# Designing an antibody against the DNJ-2 J domain

The target was the J domain of the DnaJ homolog dnj-2 from Caenorhabditis elegans. The site lay mainly on its helices, with contributions from loops, and mixed charged side chains with alanines and aromatic rings.

Target sequence: NCYDVLEVNREEFDKQKLAKAYRALARKHHPDRVKNKEEKLLAEERFRVIATAYETLKDDEAKTNYDYYL

Starting antibody Fv: VH: QVQLQQSGPRLVRPSQTLSLTCAISGDSITNSLNSWNWIRQSPSRGLEWLGYTDYSSKWYNDYAVSVKSRITVNPDTSRNQFTLQLNSVTPEDTALYYCARGNVVDGLAYWGQGTLVTVSS VL: QSALTQPASVSGSPGQSITISCTGTSSDIGDDNVVSWYQQHPDKAPKVLLYYEDFRLSGVSSRFSGSKSGNTASLTISGLQAEDQADYHCSSEDGSLRTVFGGGTKLTVL

Co-folded model of the target and the binder:
């Protein structure tokens, strides 16, 4: 789920912690830091996954809807 | 190659609405990885972030506290552009206005060319 | 007044290293704030150099480096060159993705 993807605690959710987690993961998996073609493709896929999770949790309305069906 | 092209009037009278447009090429305004920002710059205040719009299943906005009561940033999906509306301007709003694309990978890496807007009688 | 404090000007000779500071309150530059650095030549839009304190963007020289300690972020330019003469701005982004900028620093290269 989005909380697992971003490695943030649902019960202690905080937008500052969310933004920090997202940026740390994005920096860690940045395609420009990977020279191997296979690893670069994996990094790009990981970027898409963390970006999607971030978009879901960053807005109060989107998060409320997500949590309802979780 | 992402490019942001600004347009809009350079002179606005006090109490009127400042309106600027930023046209996007090389990217889609609905790309959920990016935010579409307005920033202004003046000698007295330097760079000042005003707000953004972004898309994630629907449109979201956030604005700087200093202008929140007067600002709107509107997307136009059909023209792949976004606008700044700043209501009730005063001479203190005279500045060089920039649009910019932001994202997590490279921050505010793409900027428009800038539009100097003067607010005076 | 800018939310982040930078020196108004800094100067150096070619080949030297210089450091530009960026200081804020704990709410503006704390553990959860992301600091970036921008270079701006006359009549040009700002160009991002460093994102997230020390992550250098593609095409940015390794002569630019950054750090953050306490409520102060620093940009260091080593091997100073004439083309480095420009204005430098720091920014801080909070968890609501709101951004504040420093007042800017004019770098003069002798």
């Amino acid at each position: 789920n989005c909380y697992d993807v971003l490695e943030v605690n649902r019960e202690e959710f905080d937008k500052q912690k969310l933004a920090k987690a997202y940026r740390a993961l994005a920096r860690k998996h940045h395609p420009d830091r990977v020279k191997n073609k296979e690893e670069k493709l994996l990094a790009e896929e990981r970027f898409r996954v963390i970006a999607t999770a971030y978009e879901t949790l960053k807005d109060d309305e989107a998060k409320t809807n997500y949590d309802y069906y979780l | 190659q992402v490019q942001l092209q600004q347009s809009g009037p350079r002179l606005v009278r006090p109490s009127q609405t400042l309106s600027l447009t930023c046209a996007i090429s090389g990217d889609s305004i609905t790309n959920s990885l990016n935010s579409w920002n307005w920033i202004r710059q003046s000698p007295s205040r330097g760079l000042e972030w005003l707000g953004y719009t972004d898309y994630s299943s629907k449109w979201y906005n956030d604005y700087a506290v200093s202008v929140k009561s007067r600002i709107t940033v509107n997307p136009d999906t059909s023209r792949n552009q976004f606008t700044l509306q700043l209501n009730s301007v005063t001479p203190e709003d005279t500045a060089l206005y920039y649009c910019a694309r932001g994202n997590v990978v490279d921050g505010l890496a793409y900027w428009g060319q800038g539009t100097l807007v003067t607010v005076s009688s | 007044q800018s939310a982040l404090t930078q020196p108004a000007s800094v100067s150096g000779s070619p080949g030297q290293s210089i450091t530009i500071s960026c200081t804020g309150t704990s709410s503006d530059i704390g553990d959860d704030n992301v600091v970036s650095w921008y270079q701006q030549h006359p009549d040009k839009a700002p160009k991002v150099l460093l994102y997230y304190e020390d992550f250098r963007l593609s095409g940015v020289s390794s002569r630019f480096s950054g750090s953050k300690s306490g409520n102060t972020a620093s940009l260091t330019i080593s091997g100073l060159q004439a083309e480095d003469q420009a204005d430098y701005h720091c920014s801080s982004e909070d968890g609501s993705l709101r951004t504040v900028f420093g007042g800017g620093t004019k770098l003069t290269v002798l």

Heavy-chain residues carry the prefix H:, light-chain residues L:, and target residues no prefix. Numbering is sequential along each chain. All structures and binding effects here were computed, and experiments might show something different. Each trial was made from, and compared with, the best design so far, called the reference.

## Trial 1: D to V at position L:94

The starting design could not be placed reliably on the target, so L:D94 in CDR-L3 had no known partners. Changing it to valine probably decreased predicted affinity. Placement remained uncertain, leaving no contacts to explain the result, and the start remained the reference.

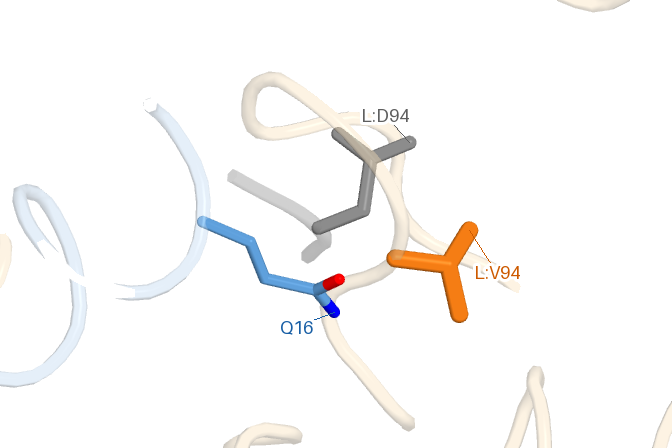
D to V at position L:94, with the old side chain gray, the new one orange and target Q16 blue. Dashes in these pictures mark polar contacts in a single prediction; some don't hold up in repeat predictions, and the text doesn't count them.

## Trial 2: V to S at position H:104, V to I at H:105, L to G at L:97

Two CDR-H3 valines and a CDR-L3 leucine, all without defined contacts, were replaced together. Predicted affinity probably decreased, and the changes were dropped. With no dependable structure of the complex, none could be singled out.

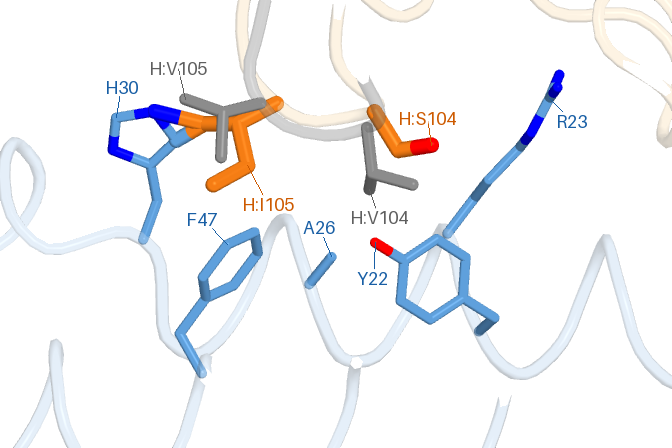
V to S at position H:104 and V to I at H:105, with target Y22, R23, A26, H30 and F47.

## Trial 3: S to T at position H:32, S to N at H:56, V to I at H:105

One residue in each heavy-chain CDR was modestly enlarged, again with its original partners unknown. The combination was expected to reduce affinity, though with some doubt. No clear binding arrangement emerged to suggest why, and the reference stood.

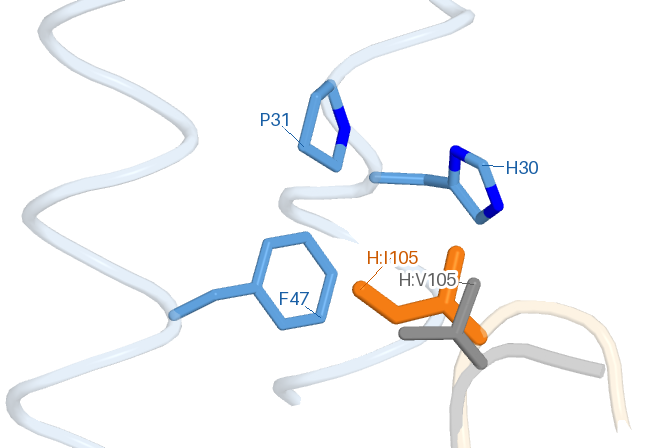
V to I at position H:105, with target H30, P31 and F47.

## Trial 4: S to K at position L:58

A CDR-L2 serine with no established contacts became a long, positively charged lysine. Predicted affinity increased, and this design became the reference. The antibody now had a well-defined placement, although L:K58 only grazed D32. Attraction between their opposite charges may have helped, but so light a contact hardly explained the gain.

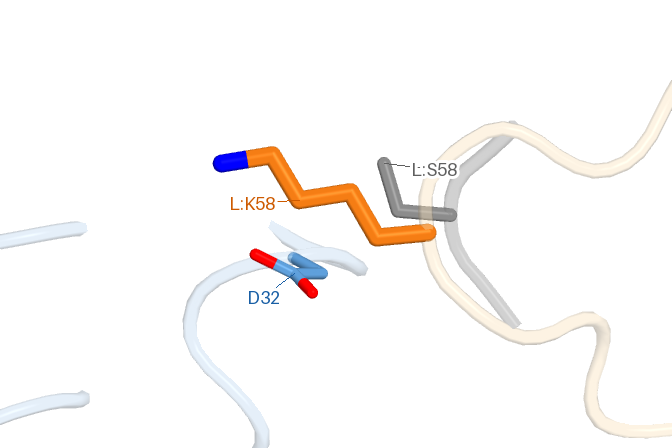
S to K at position L:58, with target D32.

## Trial 5: S to R at position H:56, V to I at H:104, F to K at L:55

In the reference, H:S56 brushed K58 and D59, while L:F55 rested against R27, H30 and R33. H:V104 lay against Y22, R23 and Y54 and made a backbone hydrogen bond to R23. Replacing all three decreased predicted affinity, so the changes were discarded.

The antibody lost its defined placement. Two added positive charges near basic target residues might have caused repulsion, and losing the phenylalanine ring might have cost packing, but the trial could not separate these effects.

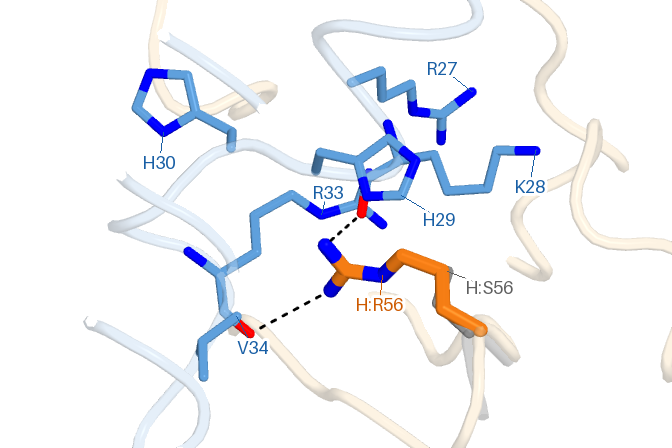
S to R at position H:56, with the old binder overlaid on the new pose and target R27, K28, H29, H30, R33 and V34 drawn.

## Trial 6: L to F at position L:97

L:L97, which only skimmed R23, was exchanged for an aromatic residue. Predicted affinity was essentially unchanged, and leucine was retained. The ring packed against A19 and R23, H:D54 gained a salt bridge with K58, and H:V105 reached H30. However, H:V104 lost its packing with Y54, as did H:V105 with Y22 and A26, so gains and losses may have cancelled.

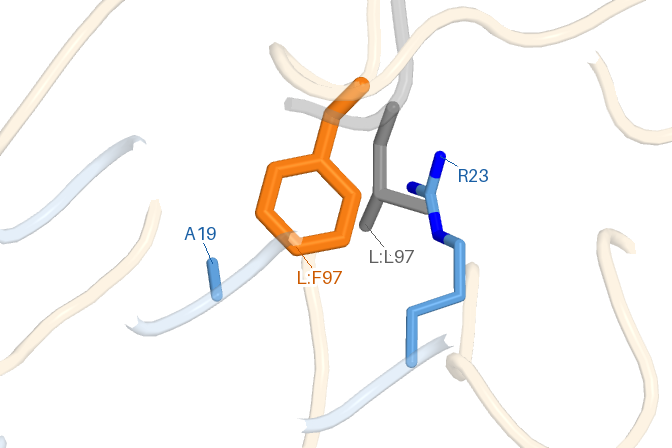
L to F at position L:97, with target A19 and R23 and the old binder overlaid on the new pose.

## Trial 7: Y to R at position H:60, V to L at H:104, V to I at H:105

H:Y60 had made only glancing contact with D60. In CDR-H3, H:V104 touched Y22, R23 and Y54, and H:V105 touched Y22, A26 and F47. Together, the three changes were expected to enhance affinity greatly, and all entered the reference.

H:L104 kept the valine's packing partners and added A19, though the backbone hydrogen bond to R23 disappeared. H:I105 sat against Y22 and F47, and H:S57 gained a hydrogen bond to E61. H:R60 lay near K15 and K58, a normally unfavorable meeting of like charges. Larger hydrophobic side chains plausibly fitted the aromatic patch better, but no single change could be credited.

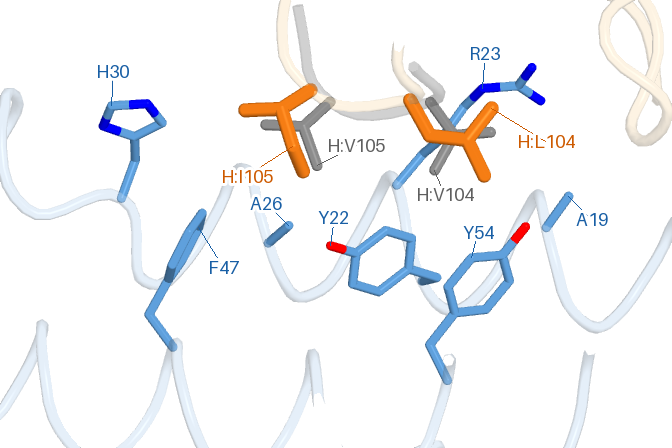
V to L at position H:104 and V to I at H:105, with target A19, Y22, R23, A26, H30, F47 and Y54.

## Trial 8: Y to Q at position L:51

The framework residue L:Y51 both packed against R23 and hydrogen-bonded to it. With glutamine there, predicted affinity decreased, so tyrosine stayed.

L:Q51 hydrogen-bonded to R27 instead, while R27 lost a backbone hydrogen bond with L:Y52 and a salt bridge with L:D54. L:F55 also stopped packing against H30. New heavy-chain contacts with E55, A51 and R23 apparently could not offset the disturbed light-chain network.

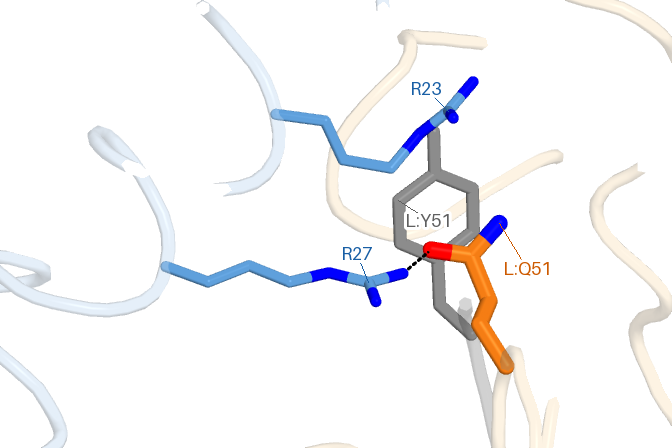
Y to Q at position L:51, with target R23 and R27.

## Trial 9: L to P at position H:104, E to L at L:93, D to Y at L:94

All three original residues engaged R23: H:L104 through packing that extended to A19, Y22 and Y54, L:E93 through packing and a salt bridge, and L:D94 through a backbone hydrogen bond. Predicted affinity decreased sharply, and the reference was kept.

The complex could no longer be modelled with confidence. Leucine cannot form the salt bridge and proline restricts loop shape, so either might have contributed, as might the bulky tyrosine.

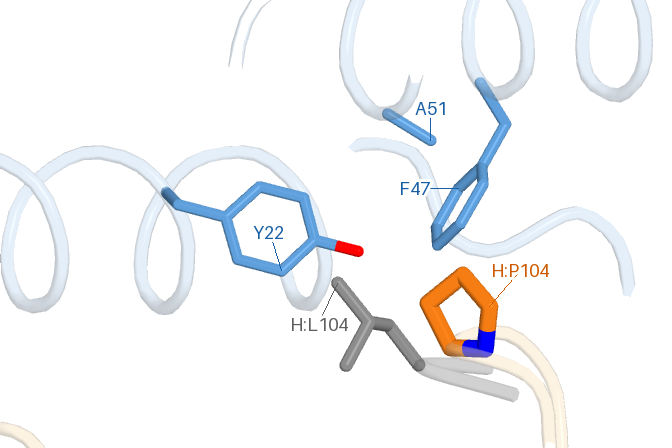
L to P at position H:104, with target Y22, F47 and A51 and the old binder overlaid on the new pose.

## Trial 10: G to L at position L:95

L:G95 in CDR-L3 made a backbone hydrogen bond to Q16. Leucine was expected to enhance affinity and was carried forward.

Its side chain lay across Q16, A19 and K20, probably covering helix surface that glycine left exposed. L:D32 gained contacts with K20 and R23, and L:S96 hydrogen-bonded to Q16. These additions seemingly outweighed lost heavy-chain contacts with E55, D59 and E61.

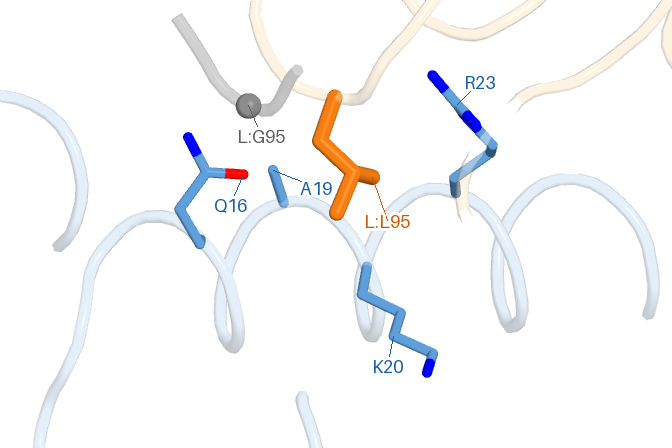
G to L at position L:95, with target Q16, A19, K20 and R23.

## Trial 11: L to F at position L:97

In this reference, L:L97 had no consistent target partner. Substituting phenylalanine decreased predicted affinity, and the change was set aside.

The ring reached A19, and polar contacts formed elsewhere with E55, D60 and R23. However, L:D32 lost its packing against K20, and both L:D32 and L:D94 lost backbone hydrogen bonds to R23. Accommodating the ring may have shifted the light-chain loops.

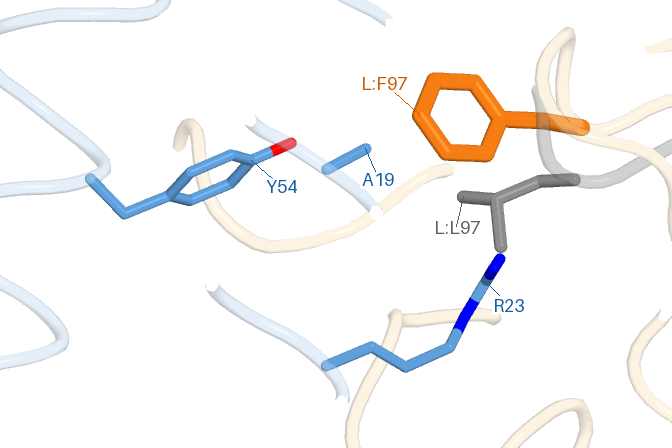
L to F at position L:97, with target A19, R23 and Y54.

## Trial 12: S to R at position H:56

H:S56 in CDR-H2 now hydrogen-bonded to the backbone of K58. Arginine alone was expected to reduce affinity greatly and was not adopted. As in trial 5, which included this change, no reliable placement remained. A long, positive side chain probably fitted poorly so close to the backbone and charge of K58.

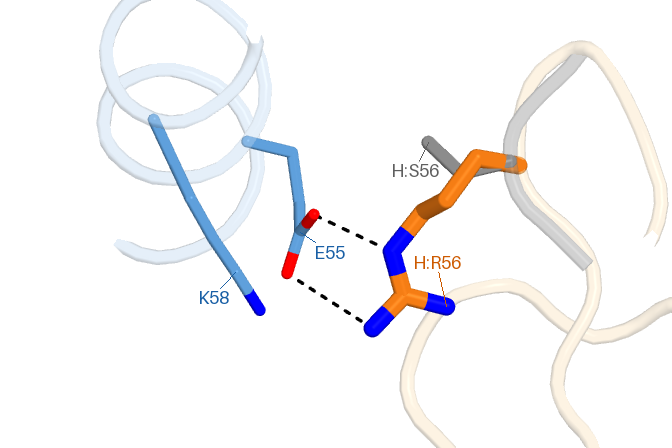
S to R at position H:56, with target E55 and K58 and the old binder overlaid on the new pose.

## Trial 13: L to Y at position H:104

H:L104 was nestled against A19, Y22 and Y54. Predicted affinity increased with tyrosine, giving a new reference.

H:Y104 kept Y22 and Y54 and exchanged A19 for R23, while L:S96 lost its hydrogen bond to Q16. Aromatic rings pack well with other rings and with arginine's flat guanidinium group, which may explain the advantage over leucine.

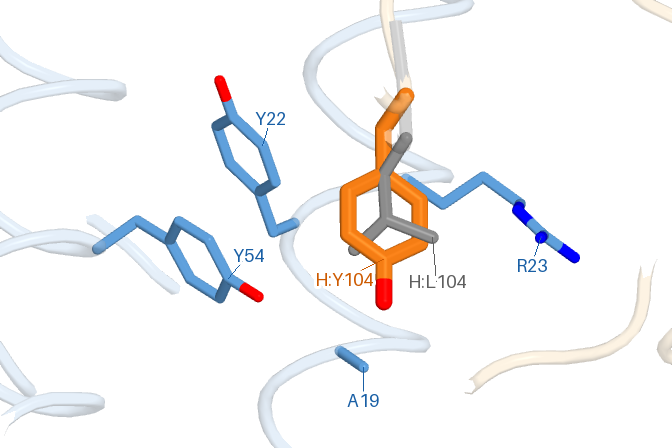
L to Y at position H:104, with target A19, Y22, R23 and Y54.

## Trial 14: L to F at position L:97

L:L97 was again in marginal contact with R23. Phenylalanine was expected to reduce affinity, leaving the reference as it was.

The ring found no lasting partner. Although L:Y52 gained a hydrogen bond to the backbone of R23, H:R60 approached the like-charged K58, and L:D94 lost its backbone hydrogen bond to R23. That loss echoed trial 11, suggesting that the ring unsettled CDR-L3.

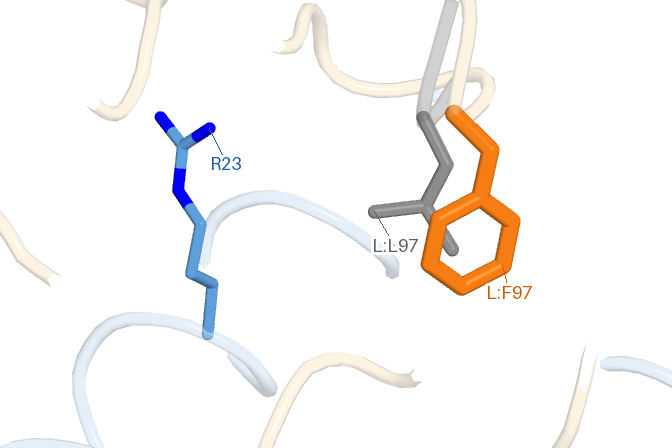
L to F at position L:97, with target R23.

## The resulting design

The best design overall came from trial 13: VH: QVQLQQSGPRLVRPSQTLSLTCAISGDSITNSLNSWNWIRQSPSRGLEWLGYTDYSSKWRNDYAVSVKSRITVNPDTSRNQFTLQLNSVTPEDTALYYCARGNYIDGLAYWGQGTLVTVSS VL: QSALTQPASVSGSPGQSITISCTGTSSDIGDDNVVSWYQQHPDKAPKVLLYYEDFRLKGVSSRFSGSKSGNTASLTISGLQAEDQADYHCSSEDLSLRTVFGGGTKLTVL

It differed from the start by carrying H:R60, H:Y104, H:I105, L:K58 and L:L95. Its predicted affinity was far higher, and its interface was modelled with confidence.

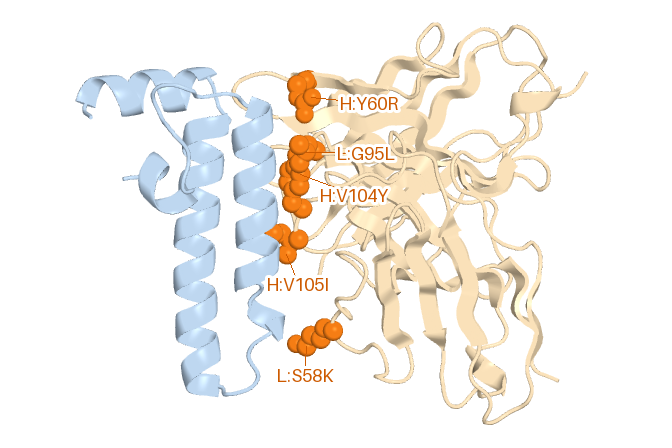
The final complex, with the target pale blue, the binder pale orange and side chains that differ from the start as orange spheres.

## What this target wants from a binder

The predictions favored substantial hydrophobic or aromatic side chains against the helices: tyrosine at H:104 against Y22, R23 and Y54, and leucine at L:95 against A19 and K20. Single changes supported both. H:I105 covered H30 and F47 but, like H:R60, was never tested alone. H:L33 and L:F55 extended the packing to E55 and R33, respectively.

The favored design also met the target's basic residues with acids, pairing L:D32 with K20, L:E93 with R23 and L:E53 with R27. Lysine was preferred to serine at L:58 for unclear reasons, given that it ended up near the like-charged K40.

The predictions argued against arginine at H:56, glutamine in place of L:Y51, and the combined replacement of R23's partners at H:104, L:93 and L:94. Phenylalanine at L:97 was neutral at best, suggesting that extra bulk is worth avoiding where it disturbs the hydrogen bonds around R23.